# Side-chain swaps in a minibinder against a bacterial Zn-ribbon OB-fold protein

Target, a Zn-ribbon domain-containing OB-fold protein (possibly a single domain of it): MTDYNDTLSIQRDAIRPLPFSEPFWAATREKRLLVQHCPRTGVPQFFPRPVSIATGRSDLEWKEVDGLGEIYSYTVTHVGLKPFRGHEPYVVILARLDIGVDIVSNLVNFREDQLCIGQRIRPFWKPLDDGRHLLLFEPDAPLQQSNPDAP

Starting binder, 67 residues: GLSPEQKKIVQMFYHVFRRQGLTVDELVERIEYLGPMVDPKEVLRGMLEEYPDLSPEVRQRIEEYIQ

A model of the two together, with the target as the first chain:
């Protein structure tokens, strides 16, 4: 079995967050997902910006969310681009979170039958060398609990 | 041209770019933050090929980045 996580071990130490994104990155150290919300409309937004997309005001609130959602779109990359050549196959997803934001990320820790649109997903926190974590996703797999013939 | 797999990746980033009203520089930062499995130049080049309705300002900034 190819170790999929080897493609995700590439260093990110040089990533310097923008000032308005600092609360997001700080929270990833504790594997917590903070998302900006407009206080007037309740509408979430990702990735962080200095103002509300909904109102143009700078009064955004940071709220912790569970990151639960589903695969909205995916592809399996069998022929990678440099520098990822040799680390195939890997999966890129568009994750649609229940709170209403869309995030491009990778899917890890999955069985073949879980790679489908609508598959429930949860955050998987990939450690970075500087103590922060990358936000990836894995199937929100239930305990063995239902008839194997059920969807 | 892009493979079908690469086109799908470009479509995912274009979706986020448009939905969030990002600048090109902000989009590049998001691509870099998602990790090394996606090359920003290839995504941006793909956007030029797949989305002819990009504004001249956006197209120019992309072309500057991929040089």
């Amino acid at each position: 079995m190819t170790d999929y996580n080897d493609t995700l071990s590439i260093q990110r130490d040089a990533i310097r967050p923008l000032p308005f994104s600092e609360p997001f990155w700080a929270a990833t150290r504790e594997k917590r997902l903070l998302v900006q919300h407009c206080p007037r409309t309740g509408v979430p937004q990702f990735f962080p910006r200095p103002v509300s997309i909904a109102t143009g005001r700078s009064d955004l609130e940071w709220k912790e969310v569970d990151g639960l959602g589903e695969i909205y779109s995916y592809t399996v990359t069998h022929v990678g681009l440099k520098p990822f050549r040799g680390h195939e196959p890997y999966v890129v997803i568009l994750a649609r979170l229940d709170i209403g934001v869309d995030i491009v990320s990778n899917l890890v820790n999955f069985r073949e039958d879980q790679l489908c649109i609508g598959q429930r997903i949860r955050p998987f926190w990939k450690p970075l060398d500087d103590g922060r974590h990358l936000l990836l996703f894995e199937p929100d797999a239930p305990l063995q609990q239902s008839n194997p013939d059920a969807p | 041209g892009l493979s079908p797999e690469q086109k799908k990746i470009v479509q995912m980033f274009y979706h986020v770019f448009r939905r969030q009203g990002l600048t090109v520089d902000e989009l590049v930062e998001r691509i870099e933050y998602l990790g090394p499995m996606v090359d920003p130049k290839e995504v941006l080049r793909g956007m030029l090929e797949e989305y002819p309705d990009l504004s001249p300002e956006v197209r120019q900034r992309i072309e500057e980045y991929i040089q």

The site combined a strand surface, including target T75, V92 and V104, with neighbouring helices and loops bearing L18, W25, F47 and L81. The binder faced it with three helices and the loop between helices 2 and 3.

All structures and effects on binding were computed rather than measured. Each round altered the incumbent, the best design so far. Swapped positions belong to the binder, and the residues they touched belong to the target.

## The loop and the surrounding helices

Round 1 swapped Y to Q at position 33 in helix 2 and D to N at position 39 in the loop. Y33 had rested on target W25, while D39 only grazed K82 and F84. The pair was predicted to stabilize the complex and became the incumbent. Q33 lay against I15 and W25 and hydrogen-bonded to W25 and the R16 backbone; N39 met L81 and bonded to the K82 backbone. Amides can both donate and accept hydrogen bonds, which probably suited these partners, although the credit could not be divided.

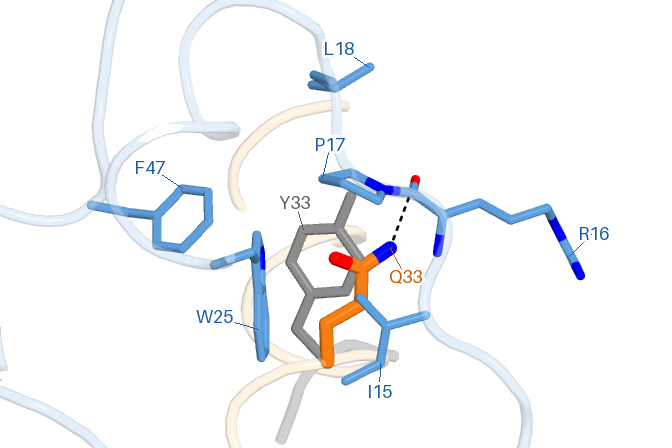
Y to Q at position 33 near target I15, R16 and W25, with the old side chain gray, the new one orange and target residues blue. Here and below, any dashes link polar atoms that lie close in one sampled model; the text goes by what most predictions agree on, which may be fewer bonds.

Round 2 swapped R to K at position 19 in helix 1 and E to M at position 42 in helix 3. R19 had formed a salt bridge with target D102 and a hydrogen bond to the G100 backbone, close to the like-charged R96; E42 had touched L81. The predicted verdict was improvement, and both swaps were kept. K19 retained the salt bridge but not the G100 bond, and M42 stayed on L81. Methionine plausibly made a better neighbour for leucine than a carboxylate did, but neither swap was tested alone.

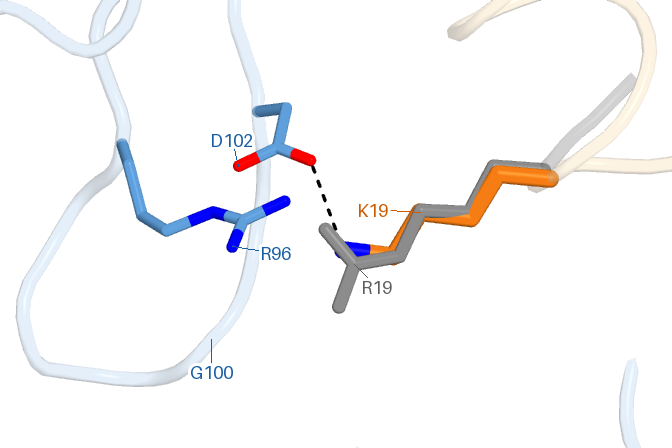
R to K at position 19, with target R96, G100 and D102.

Round 3 swapped P to L at position 40 in helix 3, where the proline had no consistent target contact. Predicted binding went up, and the swap was carried forward. Leucine found no steady partner either, though binder K19 now leaned on target D102 and binder Q33 on target L18. The benefit may have been indirect, through local backbone geometry.

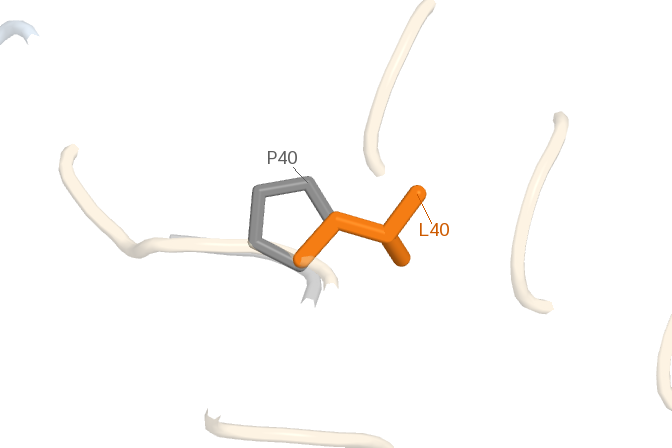
P to L at position 40, with no target residue near enough to be drawn.

## Helix 2 and the adjoining loop

Round 4 swapped E to L at position 29, which lay against target L18. The mutant was classed as about neutral for predicted affinity, and the incumbent stayed. L29 touched both L18 and F20, while binder Q33 lost L18, so the gain and loss may have cancelled.

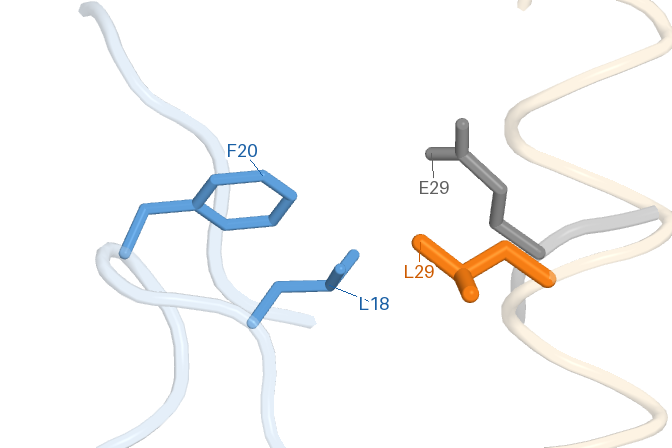
E to L at position 29, with target L18 and F20.

Round 5 swapped E to A at position 26, whose carboxylate had formed a salt bridge with target R49. The change was predicted to destabilize the complex severely and was discarded. A26 only brushed L18 and F47, the binder shifted, and its R30 and Q33 lost hydrogen bonds to the target backbone. The charge pair probably helped hold helix 2 in place.

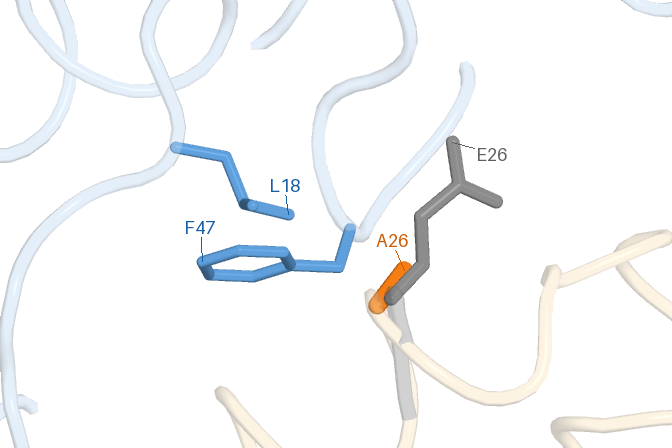
E to A at position 26, with target L18 and F47 and the old binder laid onto the new pose.

Round 6 swapped E to V at position 26 and N to F at position 39. The glutamate had paired with target R49, and the asparagine had touched L81 and bonded to the K82 backbone. The computed verdict was impairment, so neither was kept. V26 met F20 and F47, F39 remained on L81, and the binder again shifted. Nonpolar contact apparently did not make up for the missing salt bridge and hydrogen bond.

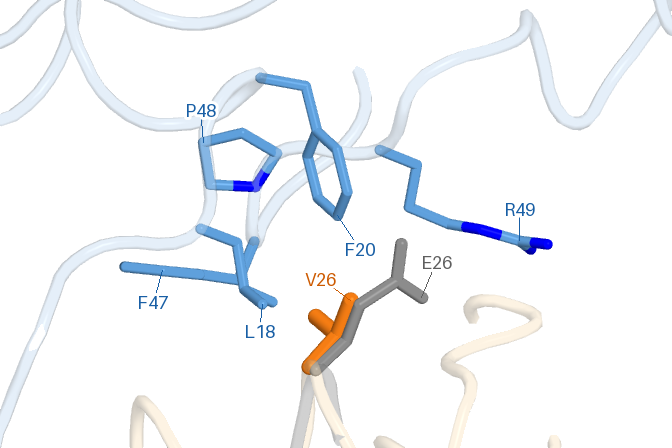
E to V at position 26, with target F20, F47 and R49 and the old binder laid onto the new pose.

Round 7 swapped E to R at position 29 and V to A at position 38 in the loop. These had rested on target L18 and V92, respectively. Expected binding went down, and the incumbent stood. R29 still reached L18, but A38 left V92 and merely skimmed F84, while binder Q33 lost its bond to target W25. Either the smaller loop residue or the charge reversal could have been responsible.

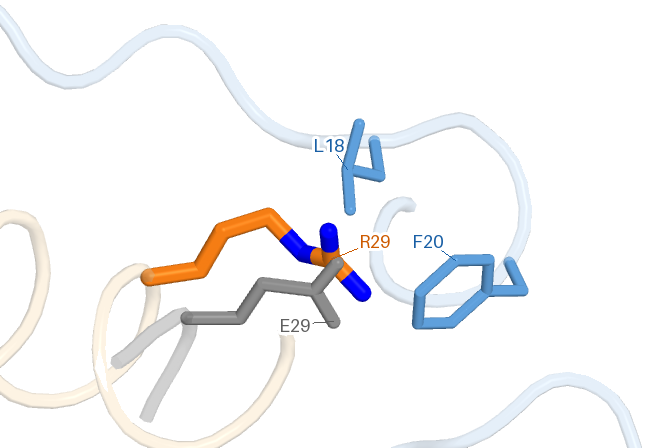
E to R at position 29, with target L18 and F20.

## Helix 1 and the end of helix 2

Round 8 swapped I to T at position 9 in helix 1, which sat against target T75 and V92. The mutant was predicted to be affinity-reducing and was set aside. T9 lost V92 and scarcely reached T75, suggesting that a smaller, polar side chain filled this spot poorly.

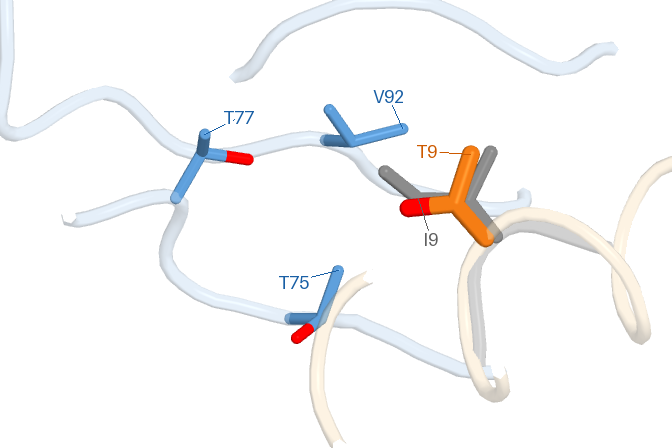
I to T at position 9, with target T75, T77 and V92.

Round 9 swapped G to D at position 35 and M to S at position 37, both in the loop. The G35 backbone had bonded to target R12; M37 had nestled among T7, I10, F84, Y90 and N106, its backbone bonding to N106. The modelled complex was strongly destabilized, and the pair was dropped. Both new residues touched Y90, and the N106 bond passed to the D35 backbone. Serine probably left the methionine's space unfilled, though losing glycine's flexibility may also have mattered.

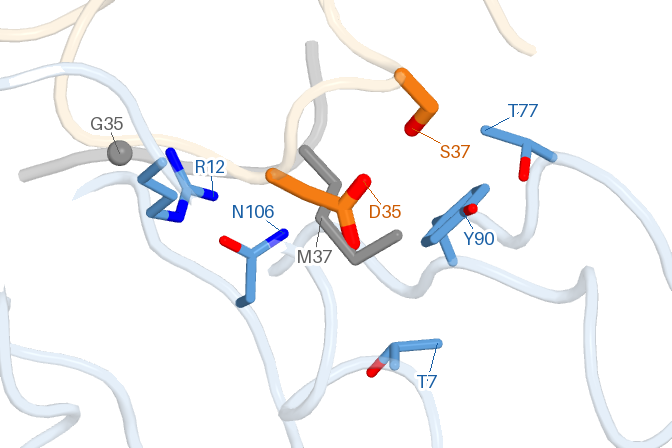
M to S at position 37 and G to D at position 35, with target T7, R12, Y90 and N106 and the old binder laid onto the new pose.

Round 10 swapped F to Y at position 13 in helix 1 and E to L at position 32 in helix 2. F13 had rested on target V104, and E32 had made only glancing contact with I15. The predicted verdict was severe impairment, leaving the incumbent in place. Y13 still met V104, L32 had no regular partner, and binder Q33 lost its bond to target W25. The added hydroxyl may have suited a nonpolar setting badly, but the contacts did not explain so large a drop.

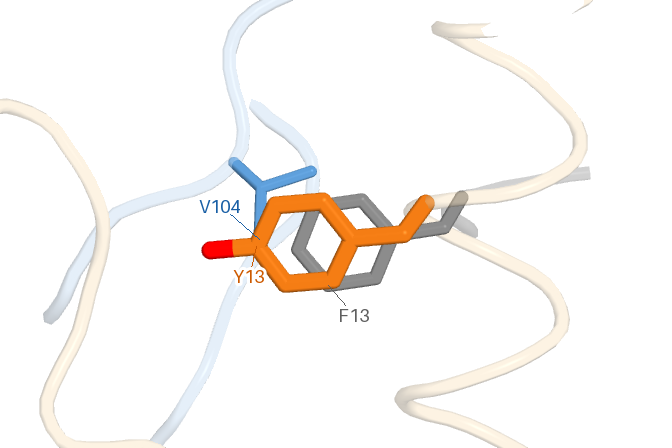
F to Y at position 13, with target V104.

Round 11 swapped E to K at position 5 in helix 1 and E to A at position 29. E5 had lain along target V76, T77 and H78, bonding to the H78 backbone; E29 had touched L18. Predicted binding fell sharply, and both swaps were rejected. K5 touched only V76, bonding to its backbone, and A29 hardly reached R16 or L18. Both positions lost contact, so this round could not assign the cause.

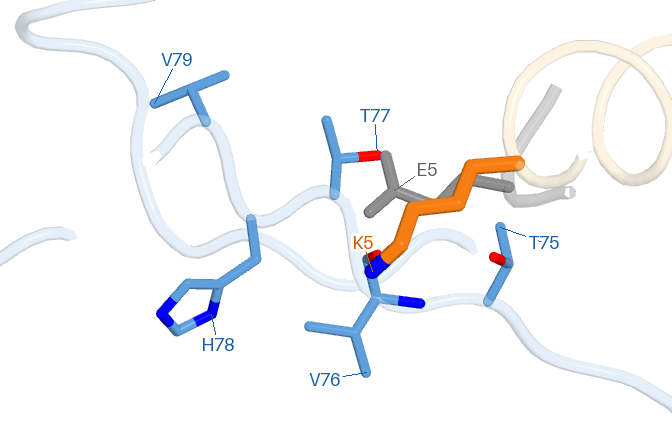
E to K at position 5, with target V76, T77 and H78.

## Contacts with the aromatic patch and the strands

Round 12 swapped L to I at position 34 in helix 2, where leucine lay against target F46 and F47. The mutant was classed as lowering predicted affinity and was not retained. I34 met W25 instead, and binder Q33 lost its hydrogen bond to that residue. Branching closer to the backbone probably fitted this aromatic patch less well.

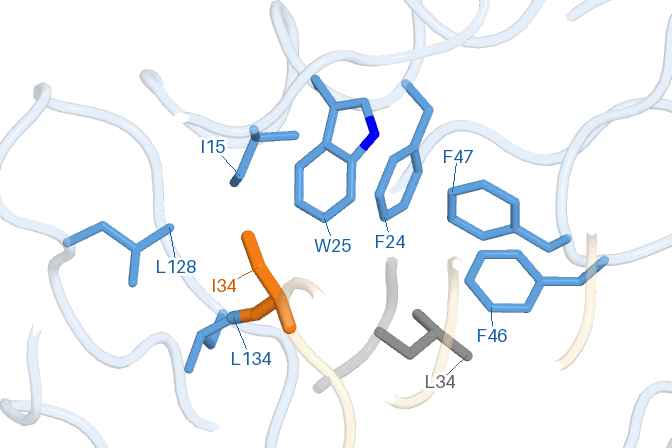
L to I at position 34, with target W25, F46 and F47.

Round 13 swapped I to M at position 9, the contact with target T75 and V92. This was predicted to destabilize the complex greatly, and isoleucine stayed. M9 kept both partners, but binder M12 lost target V104 and binder Q33 lost R16 and L18. Together with the threonine result, this suggested a need for isoleucine's particular size and shape.

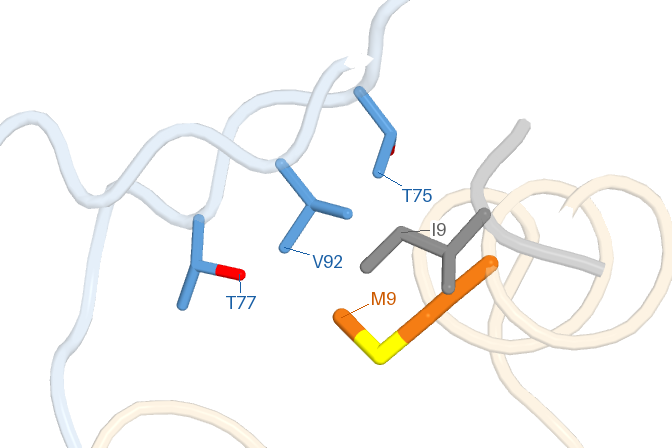
I to M at position 9, with target T75, T77 and V92.

Round 14 swapped Q to T at position 33. The glutamine had bonded to target S21, W25 and the R16 backbone while touching L18 and F47. The computed verdict for binding was impairment, and the incumbent remained. T33 touched only I15; although polar, it was probably too short to reach those hydrogen-bond partners.

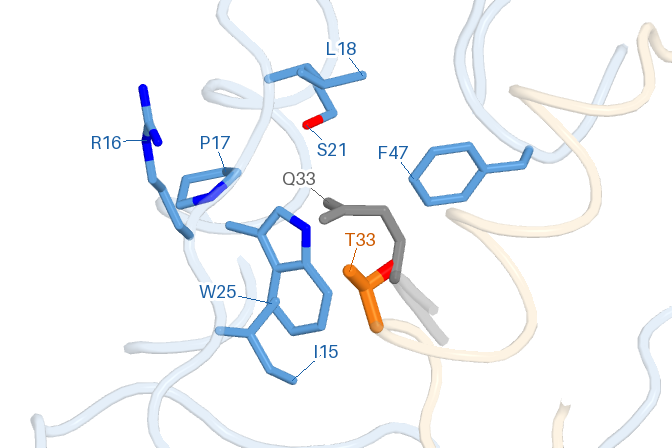
Q to T at position 33, with target I15, R16, S21 and W25.

Round 15 swapped E to K at position 5 alone, where glutamate spanned target V76 to H78. Expected binding dropped steeply, and the swap was discarded. K5 again held only V76. This swap was therefore enough to account for a loss like that of round 11, perhaps because lysine cannot accept a hydrogen bond from the H78 backbone.

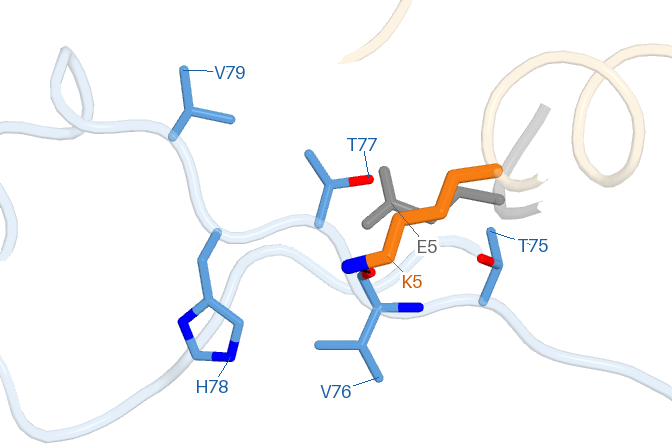
E to K at position 5, with target T75, V76, T77 and H78.

Round 16 swapped H to Q at position 15 in helix 1 and M to I at position 37. H15 had touched target L94 and bonded to D102, while M37 had reached T7, I10, F84, Y90 and N106. The mutant was predicted to be strongly affinity-reducing and was not adopted. Q15 preserved L94 and the D102 bond and added Y72, whereas I37 touched only N106. Lost packing at position 37 seemed the likelier cause, although it was not isolated.

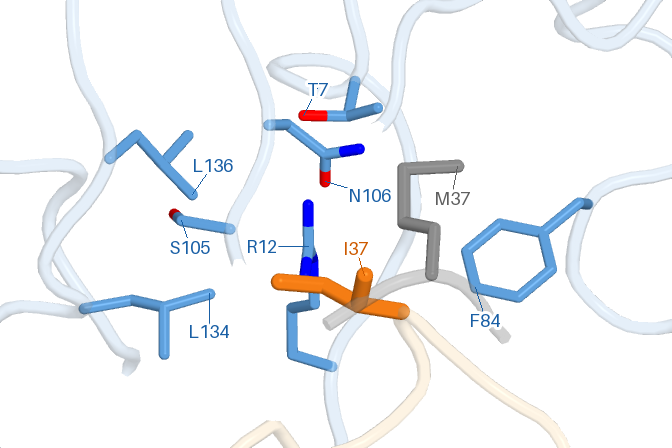
M to I at position 37, with target T7, F84 and N106.

## The complex and the target's preferences

The best design was the incumbent from round 3, carrying Q33, N39, K19, M42 and L40. It was predicted to bind far better than the starting binder, with a confidently modelled interface.

Final binder: GLSPEQKKIVQMFYHVFRKQGLTVDELVERIEQLGPMVNLKMVLRGMLEEYPDLSPEVRQRIEEYIQ

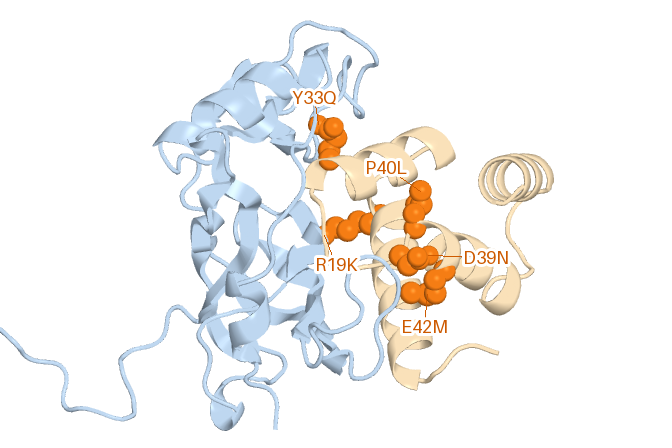
The whole final complex, with the target pale blue, the binder pale orange and side chains that differ from the start as orange spheres.

On binder helix 1, the predictions favored glutamate at position 5 beside target H78 and isoleucine at position 9 against T75 and V92. Binder M12, never varied, covered the strand surface, and H15 and K19 engaged target D102. On helix 2, they favored an acid at position 26 for target R49, a long amide at position 33 for R16, S21 and W25, and leucine at position 34 for F46 and F47.

With less certainty, because these positions changed only in pairs, they favored binder F13 against target V104, a flexible G35, a long nonpolar M37, V38 against target V92, and N39 and M42 near target L81. Leucine was preferred to proline at position 40 and tolerated at position 29.

The predictions argued against removing the charge at position 26, reversing it at position 5, or shortening position 33. They also disfavored seemingly conservative swaps at positions 9 and 34, where side-chain shape appeared to matter beyond hydrophobicity.